Mutating a nanobody against a seed plant glutaredoxin domain-containing protein

The surface this nanobody covered on its target, a glutaredoxin domain-containing protein from a seed plant, ran from a lysine-bearing helix through a short loop and into a beta strand, with a proline-rich stretch of the C-terminal tail alongside. In the starting design, CDR2 lay against the helix and CDR3 followed the loop and strand, while both CDR3 and the framework reached the tail.

Target sequence: MGSMFSSPQFSKEQMEAALTKAKQIVSSNPVVVFSKTYCGYCTRVKKLLSQLGATFKVIELDRESDGDEVQAALLEWTKQRTVPNVFIGGEHVGGCDSVLEKHQQGKLLPMLKDAAAIPNNPAKV

Starting nanobody: QVQLQESGGGLVQAGGSLKLSCTASGLLSDINAVGWFRQIARKKREFVASISLFLGTTNYLDSVKGRFIISRDDAKNTLYLQMNSLKPEDTAVYYCAASDWYGIVINERNYDYWGQGTQVTVSS

Here is the predicted structure of the unmutated complex.
């Protein structure tokens, strides 16, 4: 993986398309986890969100044909290169450590509820 | 890309049981949750039960909890709904559905693939 002082890995058009895609995914879903299938920290975040009863979207960058472009776009947008890269309610939360810190502070569940990521009990219908 | 086919519906007397099956085929790697919905005549389709494939978490409509059991057989790519203690108000078309969302998925708009439905009729 090259440094930011290397020749550009992707064209301007590729970067713009990847950024537009990432922003649309984030704006269209209450919770988004950009992830890789082999990543242990990604698994920890998925488990925590699942245990809290959230409904969330996962984008496995290592399985997407444009995953490297999307990851590069996320770095430019959020200043975070790493996975997991987590958004709640359209806002960048960060990686595994950031999500766990929010949870330990008692802030994560309210953030999920404010984003409408915790389904209402269907039995009251 | 994903095809779902329900079976096992039919006519049953109140208090009886039925087991619905849903066989999945196609590109199954995209599926992270599966569930059952039902449409009672002249009403909106409603959530019945789901199972998250990541942790195996199940969720049920309260009126069926304790009577219905969702399960799966991964070797056969088959989802089941065991329906016990059936009541006339359980009469509906039952749909199998699949989703690429993680977690408890109860909103039908978040299910991307649907079967054609199977009729369950519970006589009094």
């Amino acid at each position: 993986m090259g440094s930011m002082f290397s020749s550009p890995q992707f064209s301007k058009e590729q970067m713009e398309a990847a950024l537009t895609k990432a922003k649309q995914i984030v704006s269209s879903n209450p919770v988004v986890v950009f992830s890789k299938t082999y990543c242990g920290y990604c698994t920890r975040v998925k488990k925590l969100l699942s245990q809290l009863g959230a409904t969330f979207k996962v984008i496995e960058l290592d399985r997407e044909s444009d995953g490297d472009e999307v990851q590069a776009a996320l770095l430019e947008w959020t200043k975070q290169r790493t996975v997991p890269n987590v958004f709640i309610g359209g806002e960048h939360v960060g990686g595994c450590d950031s999500v766990l810190e929010k949870h330990q502070q008692g802030k994560l569940l309210p953030m999920l509820k404010d984003a409408a990521a915790i389904p209402n009990n269907p039995a009251k219908v | 890309q994903v095809q779902l086919q329900e079976s096992g519906g039919g006519l049953v007397q109140a208090g009886g049981s039925l087991k619905l099956s849903c066989t999945a085929s196609g590109l199954l790697s995209d599926i992270n949750a599966v569930g059952w919905f039902r449409q009672i005549a002249r009403k909106k389709r409603e959530f019945v039960a789901s199972i998250s494939l990541f942790l195996g978490t199940t969720n049920y409509l309260d009126s069926v909890k304790g009577r219905f059991i969702i399960s799966r057989d991964d070797a056969k790519n088959t989802l089941y709904l065991q329906m016990n203690s059936l009541k006339p108000e359980d009469t509906a078309v039952y749909y199998c559905a699949a989703s690429d969302w993680y977690g408890i998925v109860i909103n039908e708009r978040n299910y991307d693939y649907w079967g054609q439905g199977t009729q369950v009729t519970v006589s009094s």

All structures and effects here were computed rather than measured, with each effect reflecting how a prediction model judged the interface. Residues are numbered sequentially along each chain, without an antibody numbering scheme. Each variant was made from and compared with the best design so far, which I call the parent.

1. The first variant put proline in place of Ile104, a CDR3 residue that made a backbone hydrogen bond to the target's Thr55. The predicted verdict was greatly improved binding, and this became the parent. Pro104 kept the hydrogen bond and added packing against the target's Gly53 and Pro119, while the binder's Tyr102 picked up the target's Lys46. Proline's compact ring probably fitted between the target's loop and tail, and its restricted backbone may have steadied CDR3.

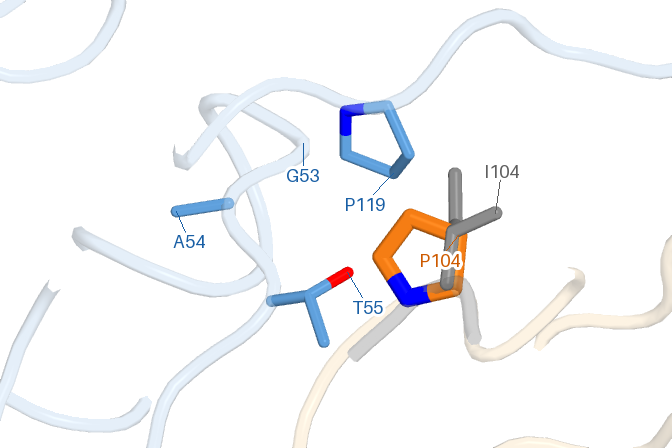
Proline in place of Ile104, with the old side chain in gray, the new one in orange, and target residues Gly53, Ala54, Thr55 and Pro119 in blue. Dashes in these pictures mark polar contacts in a single prediction; the text follows the consensus of the predictions, so the two can differ.

2. Next came valine in place of Trp101, whose large ring spread from CDR3 across the target's Asn29, Pro30, Thr55, Phe56 and Lys57. This mutation was expected to leave binding about as it was, and the parent stayed. Val101 touched only Thr55, and the binder's Tyr102 lost its contact with the target's Lys46. Tryptophan's broad footprint apparently contributed less than its size suggested.

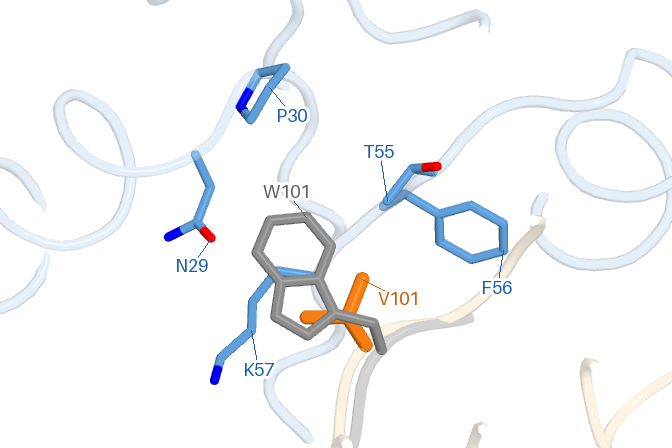
Valine in place of Trp101, with target residues Asn29, Pro30, Thr55, Phe56 and Lys57.

3. Methionine in place of Asp100 changed a CDR3 residue that formed a salt bridge with the target's Lys57. The resulting binder was modelled as a hit comparable to the parent and was not kept. Met100 only grazed the lysine. The charge pair was probably dispensable, as can happen at a protein surface where water competes for both partners.

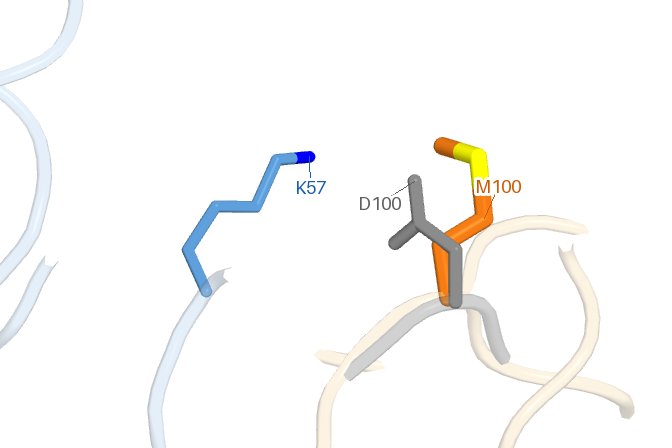
Methionine in place of Asp100, with the target's Lys57.

4. Valine went in place of Tyr102, a CDR3 residue that lay against the target's Lys46, Phe56 and Val58 and shared a backbone-to-backbone hydrogen bond with Phe56. The model's output was severely impaired binding, so the tyrosine stayed. The variant could not be placed reliably on the target, leaving no new contacts to interpret. A short, branched side chain probably could not span the helix and strand as the ring had.

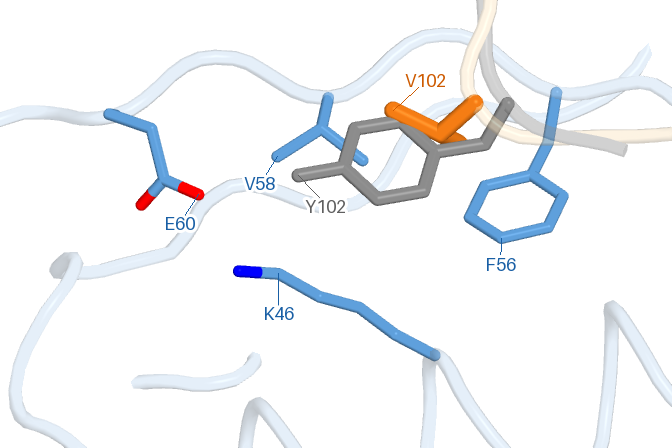
Valine in place of Tyr102, laid onto the parent's pose, with target residues Lys46, Phe56, Val58 and Glu60.

5. Glutamine in place of Tyr102 exchanged the same ring, which rested on the target's Lys46, Phe56 and Val58, for a flexible polar side chain. The computed verdict was greatly reduced binding, and the parent was retained. Again no dependable pose emerged. Glutamine can form hydrogen bonds, but that was apparently no substitute for tyrosine's shape and packing surface.

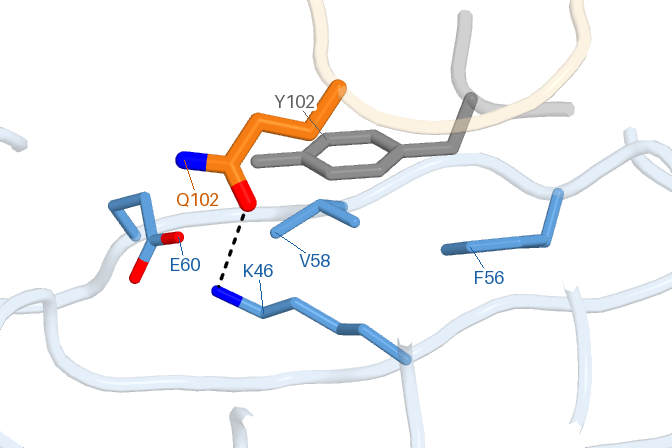
Glutamine in place of Tyr102, with target residues Lys46, Phe56, Val58 and Glu60.

6. Asparagine in place of Val105 altered a CDR3 residue that only brushed the target's Thr55. The mutation was expected to weaken binding and was dropped. Asn105 had equally little contact, but neighboring Pro104 lost its backbone hydrogen bond to Thr55, while a salt bridge appeared between the binder's Asp30 and the target's Arg63. Valine favors an extended backbone, so it may have helped hold the loop in position for that hydrogen bond.

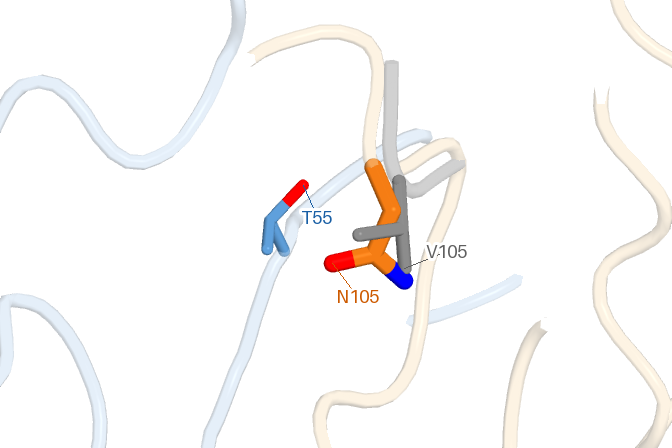
Asparagine in place of Val105, with the target's Thr55.

7. Alanine in place of Tyr102 left a methyl group where the binder's ring had met the target's Lys46, Phe56 and Val58. This binder was predicted to be a far weaker hit than the parent and was set aside. As with valine and glutamine, its position on the target was uncertain. All three could in principle make the backbone hydrogen bond, which suggested that the missing side chain was responsible.

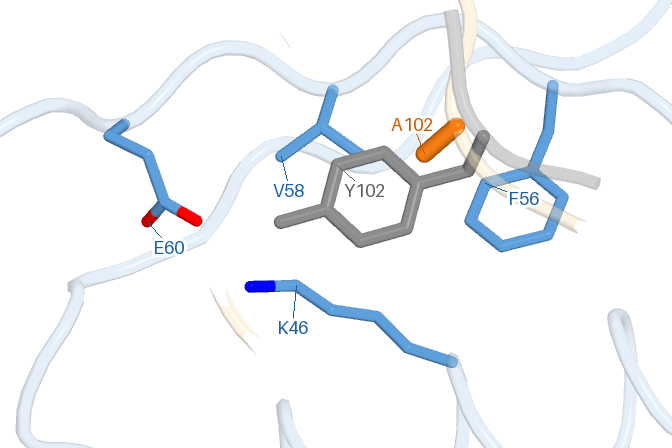
Alanine in place of Tyr102, with target residues Lys46, Phe56, Val58 and Glu60.

8. In CDR2, proline went in place of Gly56, which had no consistent contact with the target. The model indicated improved binding, and this variant became the parent, carrying both Pro56 and Pro104. Pro56 made no consistent contact either, although the binder's Asp30 gained a salt bridge with the target's Arg63. That bridge had also appeared in the less favorable Asn105 variant, so the contacts offered no clear explanation. Stiffening of CDR2 was one possibility.

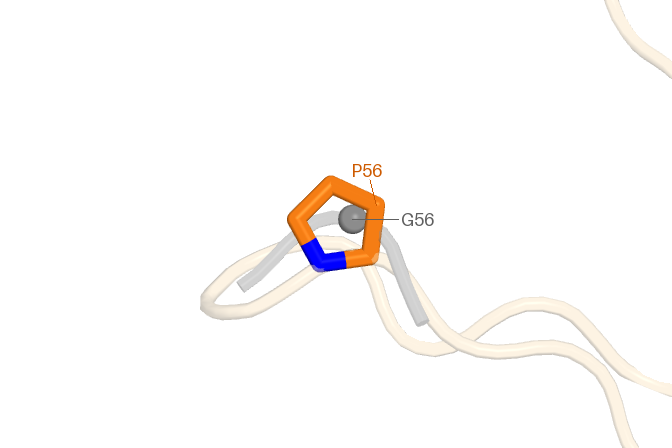
Proline in place of Gly56, with no target residue close enough to be drawn.

9. Methionine in place of Trp101 returned to the CDR3 ring that covered the target's Asn29, Pro30, Thr55, Phe56 and Lys57. The predicted verdict was improved binding, and Met101 joined the two prolines in the parent. It gave up Asn29 and Pro30 but still packed against Thr55, Phe56 and Lys57. A flexible chain may have fitted this stretch better than tryptophan while reaching farther than valine, though valine had been tried in an earlier parent.

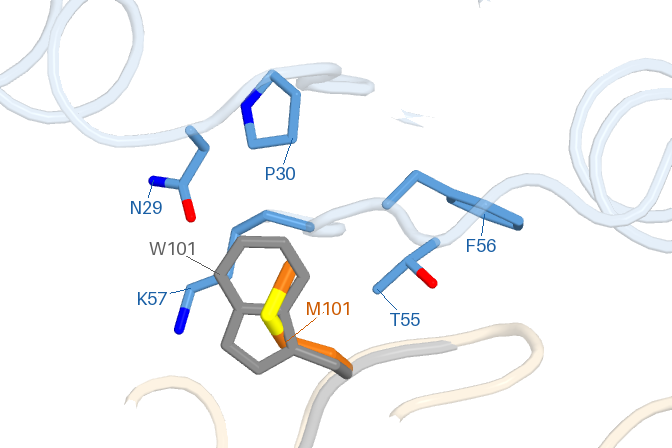
Methionine in place of Trp101, with target residues Asn29, Pro30, Thr55, Phe56 and Lys57.

10. Glutamine in place of Asn110 lengthened a CDR3 side chain that scarcely reached the target's Thr55. Binding was expected to stay about the same, and the mutation was not carried forward. Gln110 remained just as marginal, so moving the amide outward by one carbon apparently found it no useful partner.

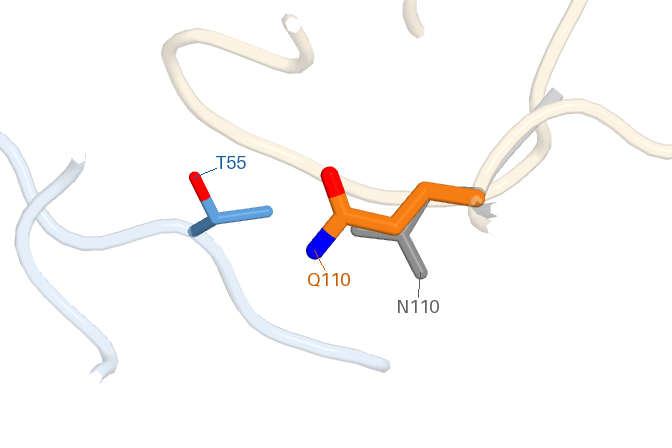
Glutamine in place of Asn110, with the target's Thr55.

11. Phenylalanine went in place of Pro104, the CDR3 residue that sat against the target's Gly53 and Pro119 and made a backbone hydrogen bond to Thr55. This binder was modelled as a much weaker hit than the parent, so proline stayed. Phe104 kept Gly53 and the hydrogen bond but lost Pro119, while the binder's Ser29 gained a hydrogen bond to the target's Arg63. Isoleucine had also lacked the Pro119 contact, which suggested that proline's shape or backbone constraint mattered more than hydrophobic bulk.

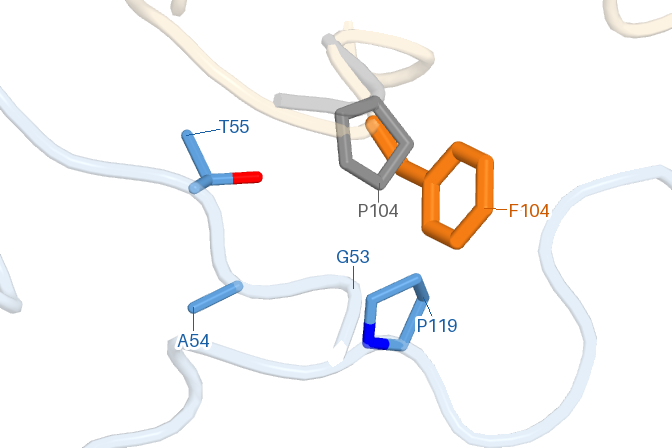
Phenylalanine in place of Pro104, with target residues Gly53, Ala54, Thr55 and Pro119.

12. In CDR1, glutamate went in place of Asp30, which in this parent made only glancing contact with the target's Arg63. The model reported essentially unaltered binding, and the parent stood. Glu30 had no stable contact with the target, suggesting that this peripheral pairing contributed little.

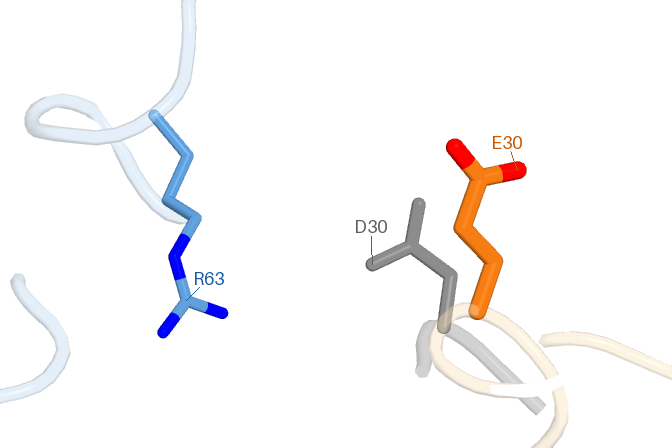
Glutamate in place of Asp30, with the target's Arg63.

13. Aspartate in place of Phe54 put a negative charge where a CDR2 ring had rested on Lys46 and Lys47 of the target's helix. The computed verdict was sharply reduced binding, and the mutation was discarded. Asp54 formed a hydrogen bond to the target's Ser50 but no salt bridge with either lysine, and the binder's Leu55 lost its packing against Lys47. The lysines probably served here as a nonpolar surface, through the hydrocarbon parts of their side chains.

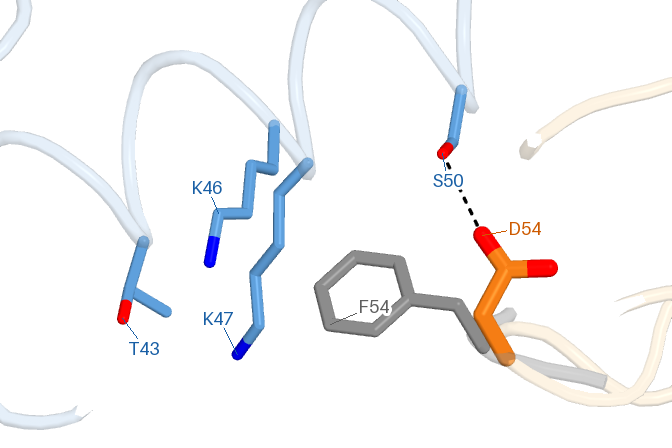
Aspartate in place of Phe54, with target residues Thr43, Lys46, Lys47 and Ser50.

14. Isoleucine in place of Phe54 exchanged the ring on the target's Lys46 and Lys47 for a branched aliphatic group. This was expected to weaken binding greatly, and phenylalanine was retained. Ile54 made no lasting contact with the target. Hydrophobicity alone seemed insufficient without the reach and flat face of the ring.

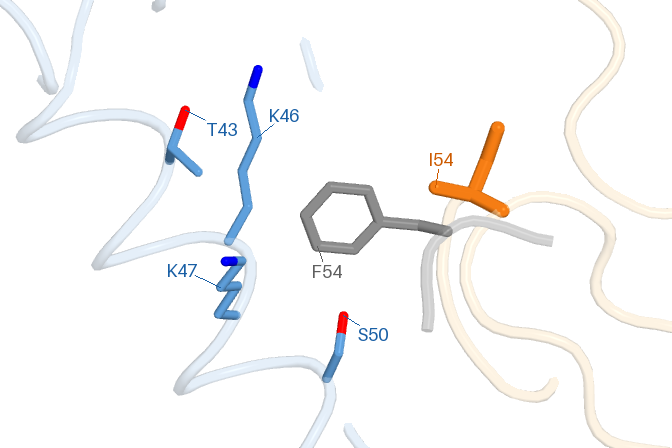
Isoleucine in place of Phe54, with target residues Thr43, Lys46, Lys47 and Ser50.

15. Glutamate in place of Phe54 set a longer acid at the position that contacted those two target lysines. The binder was predicted to be a far weaker hit than the parent and was not kept. Like aspartate, Glu54 hydrogen-bonded to the target's Ser50, and the binder's Leu55 came off Lys47. Elsewhere, the binder's Met101 gained the target's Asn29 and Pro30. The added length produced no salt bridge, and lost ring packing was the likeliest cause shared by all three replacements.

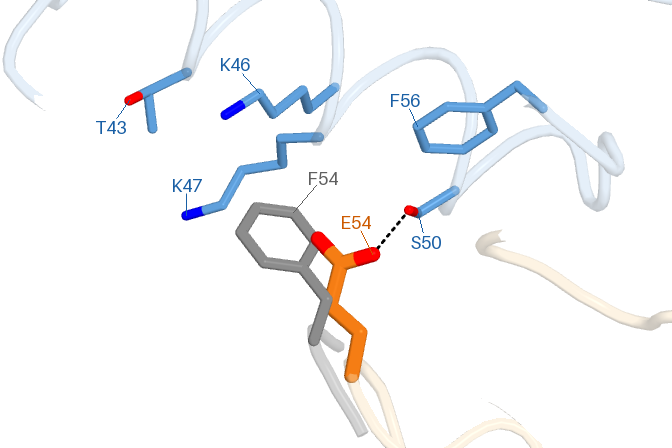
Glutamate in place of Phe54, with target residues Thr43, Lys46, Lys47, Ser50 and Phe56.

16. Phenylalanine in place of Tyr102 removed the hydroxyl from a CDR3 residue that, in this parent, packed against the target's Phe56 and Val58 and bonded to the Phe56 backbone. The model's output was greatly impaired binding, so tyrosine remained. Phe102 kept all of those contacts, which therefore did not explain the result. The hydroxyl may have had a polar role near the target's Lys46 or Glu60, but no such bond was identified.

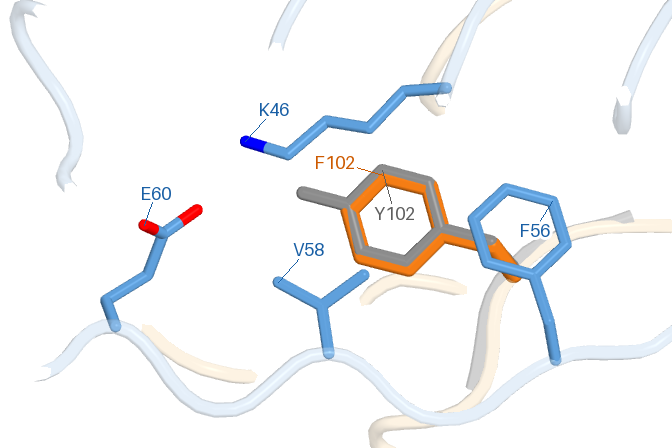
Phenylalanine in place of Tyr102, with target residues Lys46, Phe56, Val58 and Glu60.

The best design overall was variant 9, with proline in place of Gly56, methionine in place of Trp101 and proline in place of Ile104. It was predicted to bind far better than the starting nanobody, and its interface was modelled with confidence.

Final nanobody: QVQLQESGGGLVQAGGSLKLSCTASGLLSDINAVGWFRQIARKKREFVASISLFLPTTNYLDSVKGRFIISRDDAKNTLYLQMNSLKPEDTAVYYCAASDMYGPVINERNYDYWGQGTQVTVSS

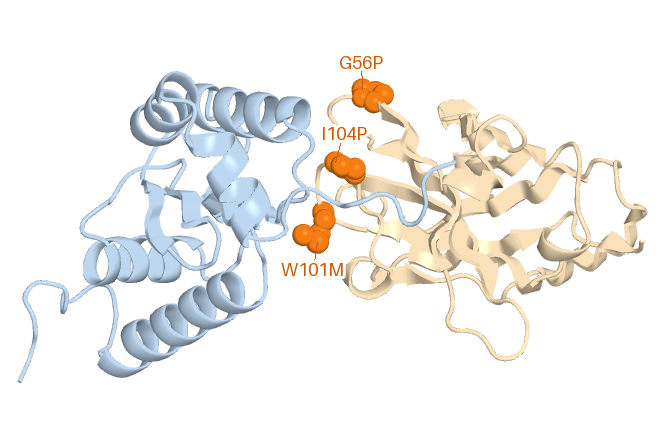
The whole final complex, with the target in pale blue, the binder in pale orange and the side chains that differ from the start as orange spheres.

For this target, the predictions favored a binder with two aromatic anchors. Phe54 lay on the target's Lys46 and Lys47, and Tyr102 packed against the target's Phe56 and Val58 while pairing with the backbone. Around them, the predictions preferred proline at binder position 104, against the target's Gly53 and Pro119, and flexible, nonpolar methionine at 101, along the target's Thr55 to Lys57. Proline at binder position 56 and valine at 105 were also favored despite little or no direct contact, possibly because they shaped the loops.

The binder's Leu55 on the helix, and its Leu61 and Ile106 on the tail prolines, completed the modelled interface but were never varied. Binder positions 30, 100 and 110 each tolerated the one mutation tried. The predictions argued against putting an acid at binder position 54 merely because lysines were nearby, trading that ring for isoleucine, or placing a bulky aromatic at 104 or asparagine at 105. They also disfavored every replacement tried for Tyr102, even the loss of its hydroxyl alone.